The target is a DUF2283 domain-containing protein from an Actinomycetes bacterium. Its binding site is mostly a surface of beta strands, with aromatic and small aliphatic side chains bordered by loops, charged residues and a bit of helix. The binder is a 94-residue minibinder.

Target sequence: MTITIAGIEFDNVEYYRRGDVLSLWVGEPRKPAYDDASPEGHYLQFGEDGALIAITIVNARSIFEREGKIPITLPTHQVEATDLGAVLAAA

Starting binder: QRFFRKGKTGLLLYRIRLDDDDDDDDYVYVLLRKDGTILVLSPPFSPRPLAVINPDGTVIPLNDDDLIIDVSDYDFDNEEDAINAAKIVVKRLR

The two are predicted to dock like this:
């Protein structure tokens, strides 16, 4: 079964009814190179090439029954230098 | 490890090594959501979730219907407590 979300085709779909968790991933299982969370609180996983390879949605049925859809904000991939605070603040 | 935190209900992501002599793939990912729930994931090679921890400390195992786990004694605004609660959940589910 394939579900397309935001132009990405997820060919693996598992729904855990007990916890209302929807898990979607692309292709064979692989360890993510990078992960992040969407503003909605969805868990996003990316491969080493930067492609989105998995989405995990908590409260999936609850959201869908309330809103008729599940909004998912996908980040653009960006690199930021984050370890500069101590160097720039040094006296 | 990488940490994201947005106030008291923000996202907190941990990669936790379960045992000192584990294989390289024996990690647990813990995601603290805005509503205070915690999503526990243990990927051998897939983002397969293990459990949801509700804000009241009740645990919903996603693949084990009969197991009861309660971590309500932990303070989930405290990172060390959240990590320790997630370790308990993973060890019970393995």
């Amino acid at each position: 079964m394939t579900i397309t979300i935001a132009g990405i085709e997820f060919d693996n779909v598992e729904y855990y009814r007990r916890g209302d968790v929807l898990s979607l991933w692309v292709g064979e299982p692989r360890k993510p190179a990078y992960d992040d969370a969407s503003p909605e609180g969805h868990y996003l996983q990316f491969g080493e090439d930067g492609a989105l390879i998995a989405i995990t949605i908590v409260n999936a049925r609850s959201i869908f029954e309330r809103e008729g859809k599940i909004p998912i904000t996908l980040p653009t991939h960006q690199v930021e230098a984050t370890d500069l605070g101590a160097v720039l603040a040094a006296a | 490890q990488r940490f994201f935190r947005k106030g008291k209900t923000g996202l907190l992501l941990y990669r936790i090594r379960l045992d000192d002599d584990d294989d390289d793939d024996d990690y647990v990912y813990v995601l603290l959501r805005k509503d205070g729930t915690i999503l526990v994931l243990s990927p051998p090679f897939s983002p397969r979730p293990l459990a949801v921890i509700n804000p009241d400390g009740t645990v919903i195992p996603l693949n084990d219907d009969d197991l009861i786990i309660d971590v309500s004694d932990y303070d989930f605004d405290n990172e060390e407590d959240a990590i320790n609660a997630a370790k308990i959940v993973v060890k019970r589910l393995r």

Nothing here is measured in a lab: the structures and the outcomes are all computational predictions. Each variant is built on, and compared with, the best design so far, called the parent sequence.

## Variant 1: R48K, P61W

R48K with P61W ranks worse. In the parent sequence, binder R48 forms a salt bridge with target E14 and lies against target W25, while binder P61 makes a backbone hydrogen bond to target R18. Lysine keeps the charge but lacks arginine's flat guanidinium group, and tryptophan removes proline's backbone restraint. Either could matter, but the variant cannot be placed reliably on the target.

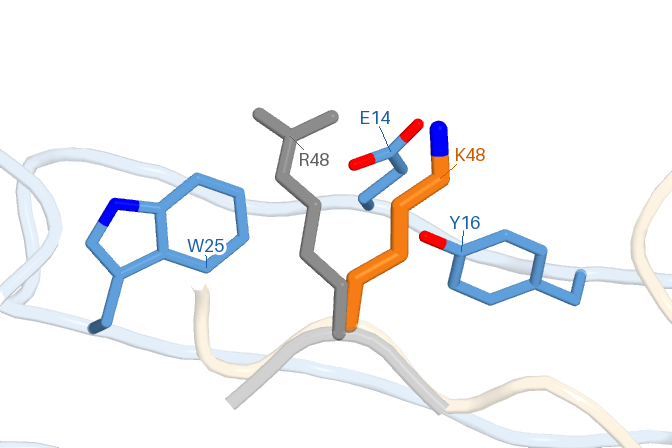
R48K near target E14, Y16 and W25, with the old side chain in gray, the new one in orange and target residues in blue. Each close-up shows one of several predicted models, with close polar atoms joined by dashes; the text goes by what most predictions agree on, which may be fewer bonds.

## Variant 2: F45L, R48E, P61M

Combining F45L, R48E and P61M also ranks worse. Binder F45 normally rests on target loop residues P29 and R30. No dependable complex emerges, so the reasons are inferred: leucine offers that loop less surface, and glutamate at binder position 48 would face the like charge of target E14.

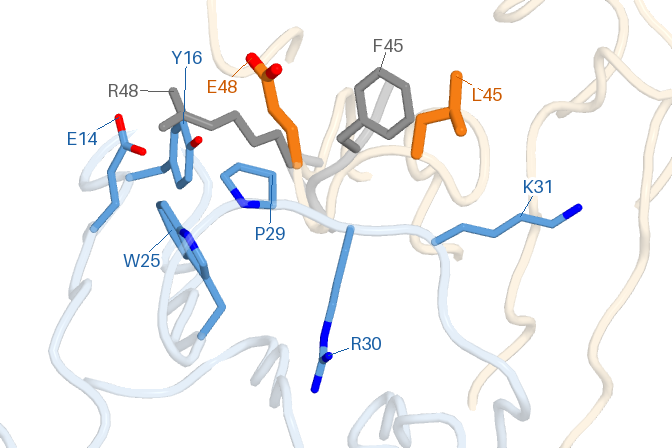
F45L and R48E with target E14, Y16, W25, P29, R30 and K31.

## Variant 3: R48V, P49V, L62I

The variant carrying R48V, P49V and L62I ranks worse than the parent sequence. Binder P49 and L62 share a hydrophobic patch formed by target Y16 and V21. Their replacements are still nonpolar, but branching next to the backbone may fit that patch less well. The binding geometry is uncertain, and binder R48's salt bridge is removed at the same time.

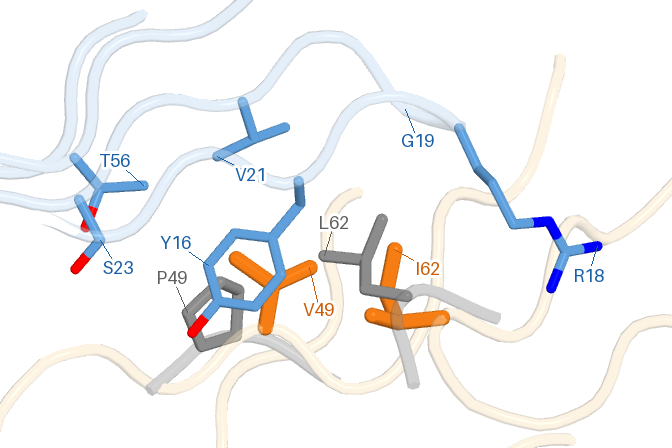
P49V and L62I beside target Y16, R18, V21 and S23.

## Variant 4: F4R, K34M, P49F

With F4R, K34M and P49F, the design ranks worse. Of these binder positions, only 49 has steady target contacts in the parent sequence. Phenylalanine may be too bulky for proline's place against target Y16 and V21, though there is no trustworthy model of the new interface to check.

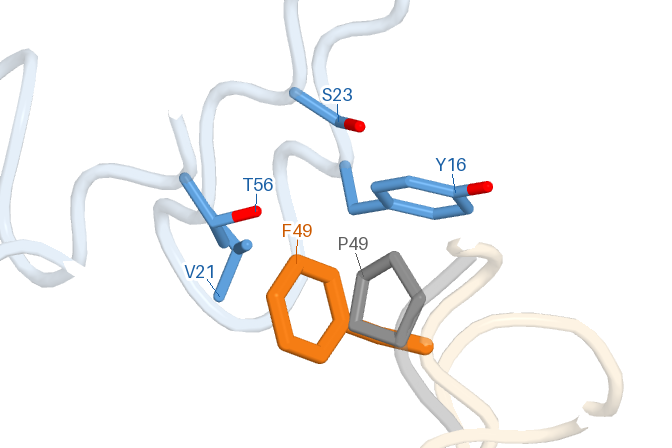
P49F among target Y16, V21, S23 and T56.

## Variant 5: L11I, K34Q

L11I plus K34Q leaves the ranking about the same. Binder loop residue L11 sits against target A37, whereas isoleucine only grazes target A37, S38 and G41. Neither lysine nor glutamine at binder position 34 engages the target consistently. Both loop positions appear to have some latitude.

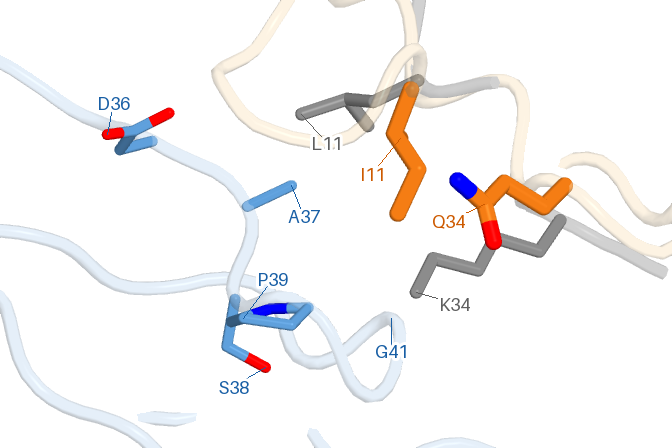
L11I and K34Q with target A37, S38, P39 and G41.

## Variant 6: L11V, S46P, N63D

Together, L11V, S46P and N63D rank better, and all three enter the parent sequence. Binder V11 meets target P39 and G41, where leucine met target A37. Binder P46 settles against target W25, which serine only brushed, while binder position 63 stays at the fringe of target Y16.

Elsewhere, binder Y29 gains a hydrogen bond to target D35 and contact with target Y43, and binder L31 reaches target G41. The salt bridge from binder R48 to target E14 disappears, as does the backbone hydrogen bond from binder P47 to target S23. Proline pairs well with aromatic rings and stiffens loops, which could explain the gain, but no single edit is isolated.

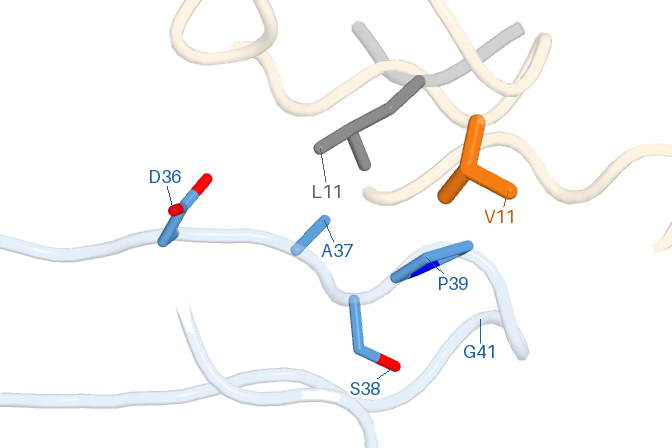
L11V next to target A37, S38, P39 and G41.

## Variant 7: F45Y, L62W

Adding F45Y and L62W gives a design that ranks far worse. Binder F45 now nestles among target W25, P32 and I53 in the parent sequence, and binder L62 covers target Y16 and V21. Tyrosine adds just a hydroxyl, while tryptophan is much larger than leucine, so crowding at position 62 is plausible. The prediction settles on no clear binding mode.

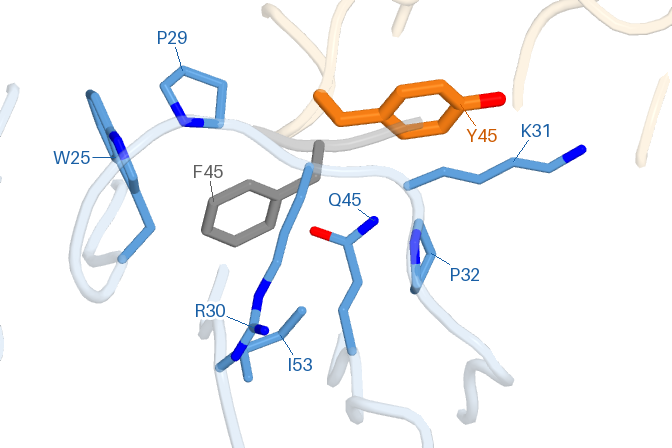
F45Y with target W25, P32, Q45 and I53.

## Variant 8: R33H, L41W, P44S

This set, R33H, L41W and P44S, ranks worse. Binder H33 keeps the hydrogen bond to the backbone of target G41 but loses the longer arginine's bond to that of target E40. Binder W41 still touches target Y43 but gives up target T56, as does binder L39. Contacts from binder V11 to target P39 and binder L31 to target Y43 also go. The gains, including a backbone hydrogen bond between binder S44 and target Q45, apparently fail to compensate.

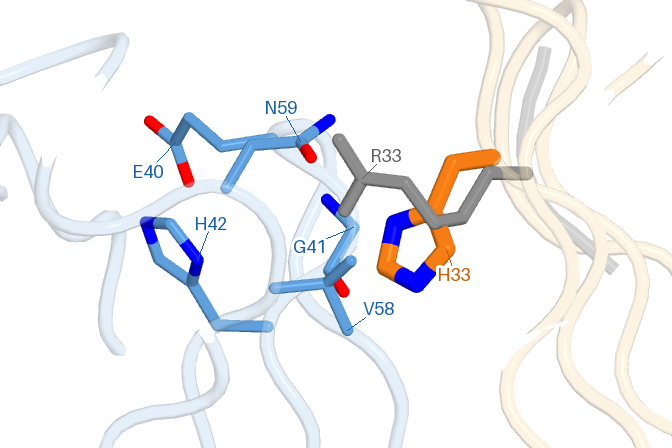
R33H alongside target E40, G41, H42, V58 and N59.

## Variant 9: L13Q, P44I, F45I

The design ranks far worse with L13Q, P44I and F45I. Binder L13 lies across target D35, D36 and Y43, and glutamine makes that contact surface polar. The two isoleucines strip the binder loop of a proline and of the aromatic ring that meets target W25. Two parts of the interface may suffer at once, although the new contacts cannot be resolved.

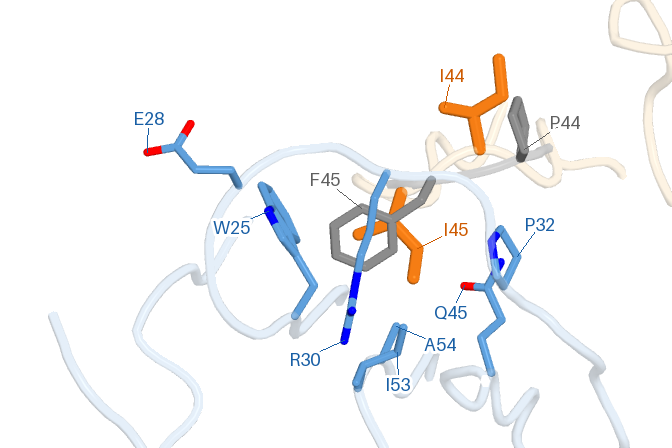
F45I and P44I near target W25, P32, Q45 and I53.

## Variant 10: P46R, I60D

P46R paired with I60D ranks far worse. In the parent sequence, binder P46 leans on target W25 and binder I60 on target R18. Aspartate might look like a natural partner for arginine, but it sacrifices the nonpolar surface that can lie along arginine's long side chain. Without a credible complex, that cost cannot be separated from losing the proline.

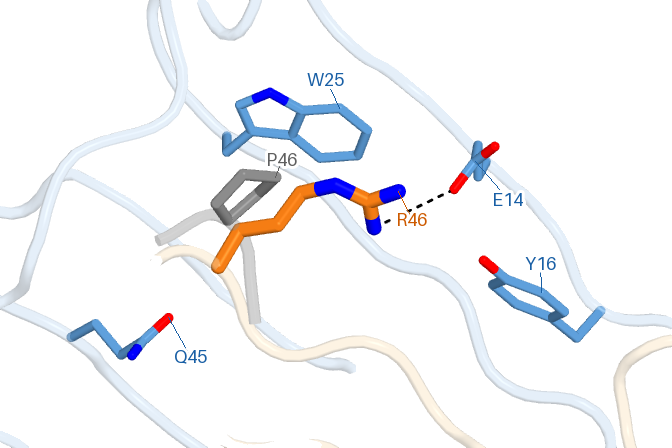
P46R with target E14, Y16, W25 and Q45.

## Variant 11: K34M, P47T

The ranking is essentially unchanged by K34M and P47T. Binder P47 fits against target Y43, Q45 and A54. Threonine keeps the Y43 contact and hydrogen-bonds to Q45, perhaps offsetting lost packing, which includes that of binder L31 with target A37 and G41. Binder M34 has no lasting target contact. Neither edit is kept.

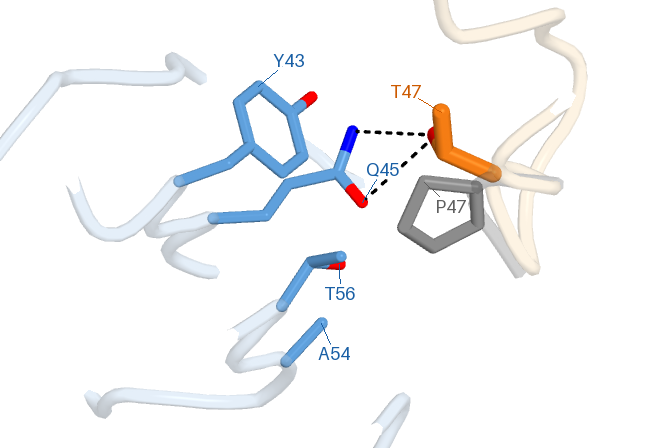
P47T among target Y43, Q45, A54 and T56.

## Variant 12: P47R, V52E, I60M

Introducing P47R, V52E and I60M makes the design rank far worse. Arginine puts a long, charged chain where compact binder P47 meets target Y43 and A54. Glutamate brings another charge near target G19 and V21, which binder V52 only skims, and methionine alters the contact with target R18. Poorly accommodated charges are a reasonable guess, as the bound arrangement is unclear.

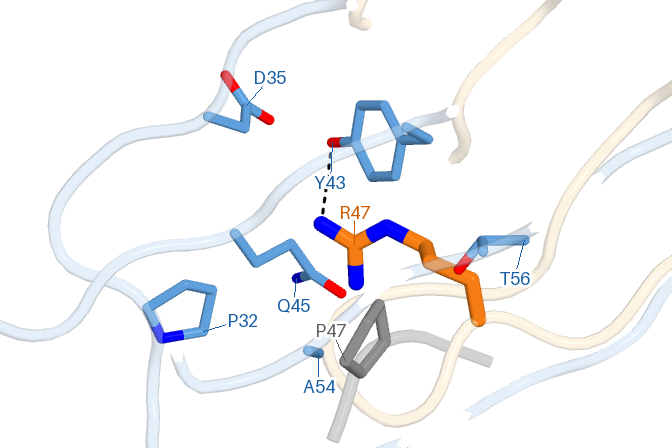
P47R beside target D35, Y43, Q45, A54 and T56.

## Variant 13: K34Y, L39Q

K34Y and L39Q together rank far worse. Binder K34 is peripheral, just reaching target P39, whereas binder L39 covers target T56 and V58 from a strand. No reliable complex is predicted. Since other replacements at 34 are tolerated, putting a polar amide on this patch is the likelier cause.

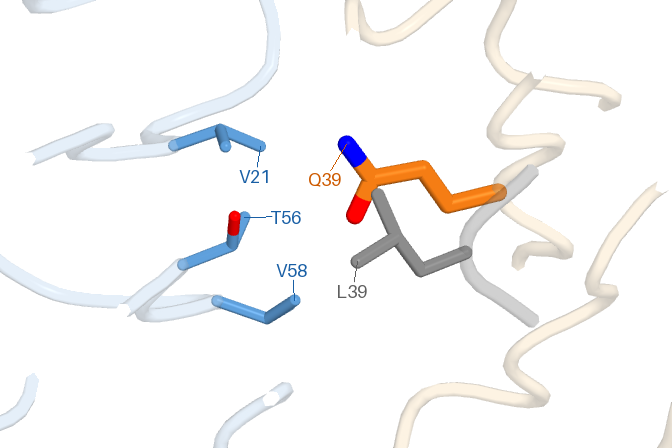
L39Q with target V21, T56 and V58.

## Variant 14: L39I, L41Q, P47E

With L39I, L41Q and P47E, the variant ranks far worse. Binder I39 retains target V58 but loses target T56. Binder Q41 stays on target Y43 and swaps packing against T56 for a hydrogen bond, while binder E47 trades proline's packing for a hydrogen bond to Y43. Binder V11 and L31 lose contacts too. The new hydrogen bonds probably do not repay the lost packing and the cost of taking polar groups out of water.

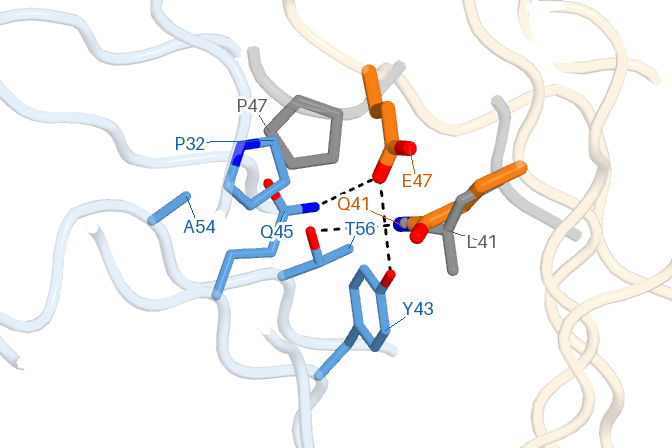
P47E and L41Q near target Y43, Q45, A54 and T56.

## Variant 15: L12Y, V90A

L12Y with V90A ranks far better, and this becomes the parent sequence. Binder position 12 is in the first strand and 90 is in the helix, and neither has steady target contact before or after. Binder F45 gains target V26, while binder L31 loses target A37 and G41. These shifts do not explain so large a gain; an effect on the binder's own fold is possible.

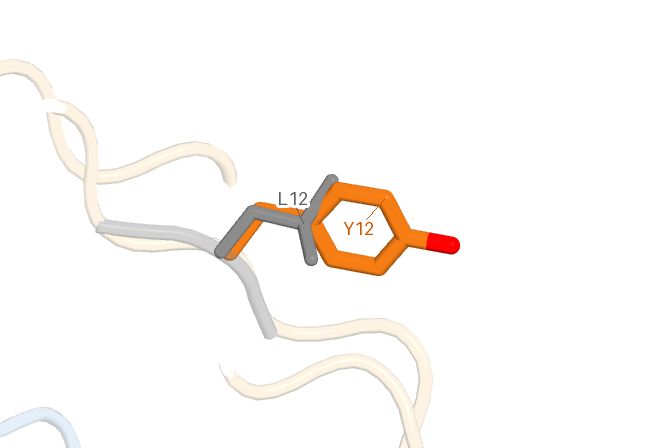
L12Y, with no target residue close enough to be drawn.

## Variant 16: P46R, V52D

The combination of P46R and V52D ranks far worse. It removes the binder proline lying on target W25 and places a carboxylate near target G19 and V21, leaving no convincing bound structure. Both P46R and an acidic residue at 52 appear in earlier poor variants, always with other edits, so either could be responsible.

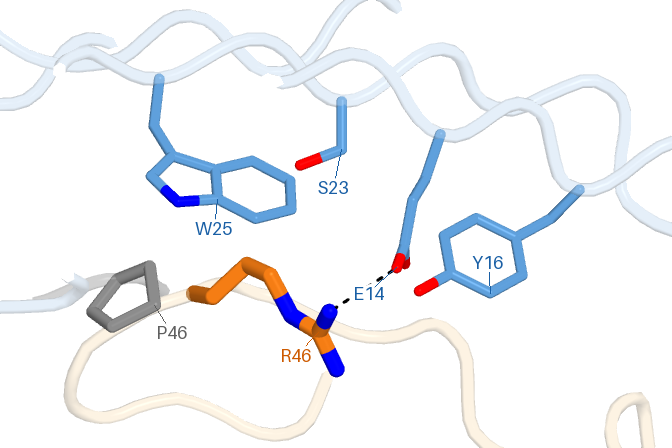
P46R alongside target E14, Y16, S23 and W25.

## Variant 17: K6H, F45Y

K6H plus F45Y ranks about level with the parent sequence. Binder K6's salt bridge to target D36 gives way to histidine hydrogen bonds with D36 and the backbone of target A37. Binder Y45 remains against target W25, P32 and I53 and adds hydrogen bonds to the backbones of target V26 and I53, but loses contact with target P29 and Q45. This tolerance of tyrosine points toward L62W as the problem in variant 7.

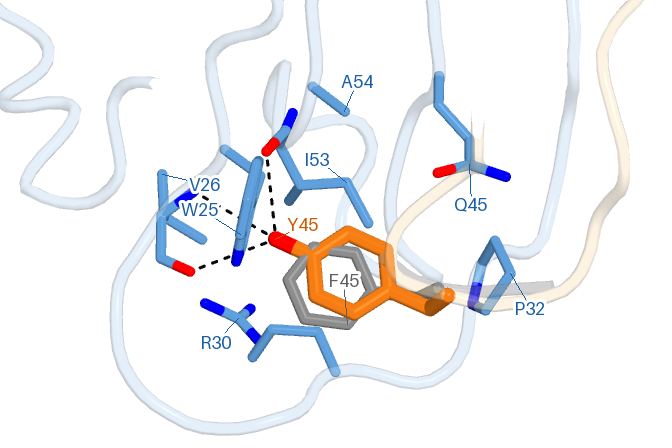
F45Y among target W25, V26, R30, P32 and I53.

## Variant 18: K34R, F45Y

K34R with F45Y makes no clear difference to the ranking. Binder R34 merely grazes target P39, and binder Y45 again bonds to the backbones of target V26 and I53. Binder P44 also gains a backbone hydrogen bond to target Q45. The extra bonds may only balance the cost of burying a hydroxyl, and the parent sequence stands.

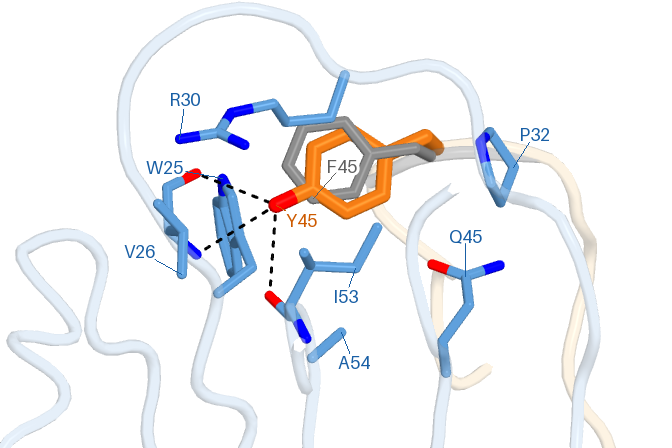
F45Y with target W25, V26, P32, Q45 and I53.

## The best design and what the target wants

Variant 15 is the best overall and ranks far better than the start. It carries L11V, L12Y, S46P, N63D and V90A, and its interface is predicted with confidence.

Final binder: QRFFRKGKTGVYLYRIRLDDDDDDDDYVYVLLRKDGTILVLSPPFPPRPLAVINPDGTVIPLDDDDLIIDVSDYDFDNEEDAINAAKIVAKRLR

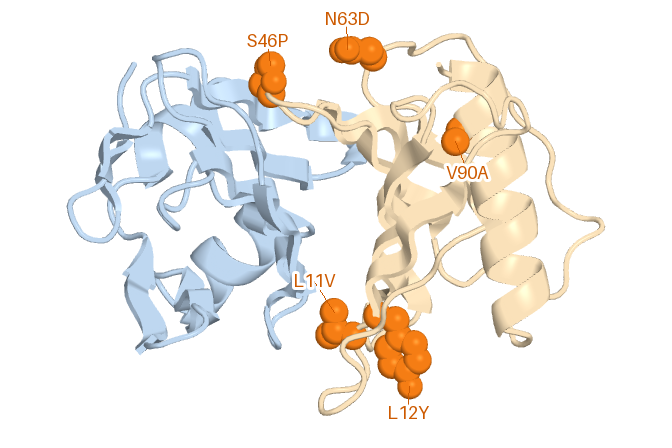
The whole final complex, with the target in pale blue, the binder in pale orange and side chains that differ from the start as orange spheres.

The predictions favor a close-fitting, nonpolar center. Binder leucines 13, 31, 39 and 41 cover target Y43, T56 and V58, while binder P49 and L62 cover target Y16 and V21. Around target W25, they favor an aromatic ring at binder position 45, either phenylalanine or tyrosine, followed by proline at 46. Binder position 47 suits a compact residue such as proline or threonine.

Polar contacts line the edges of the modelled interface: binder K6 with target D36, binder Y29 with target D35, and binder R33 with the backbones of target E40 and G41. Target R18 is held by binder I60, backbone hydrogen bonds from binder P61 and D64, and a salt bridge from binder D65. Binder Y12 and A90 are favored as a pair despite lacking steady target contact, while position 34 accepts several side chains.

The predictions disfavor polar replacements for the central leucines, charges at binder positions 46, 47, 52 and 60, and bulky aromatics at 41, 49 and 62. Those edits all come in combinations, so the caution about any one position is an inference. Across the variants, extra hydrogen bonds do not improve predicted binding when they come at the expense of snug packing.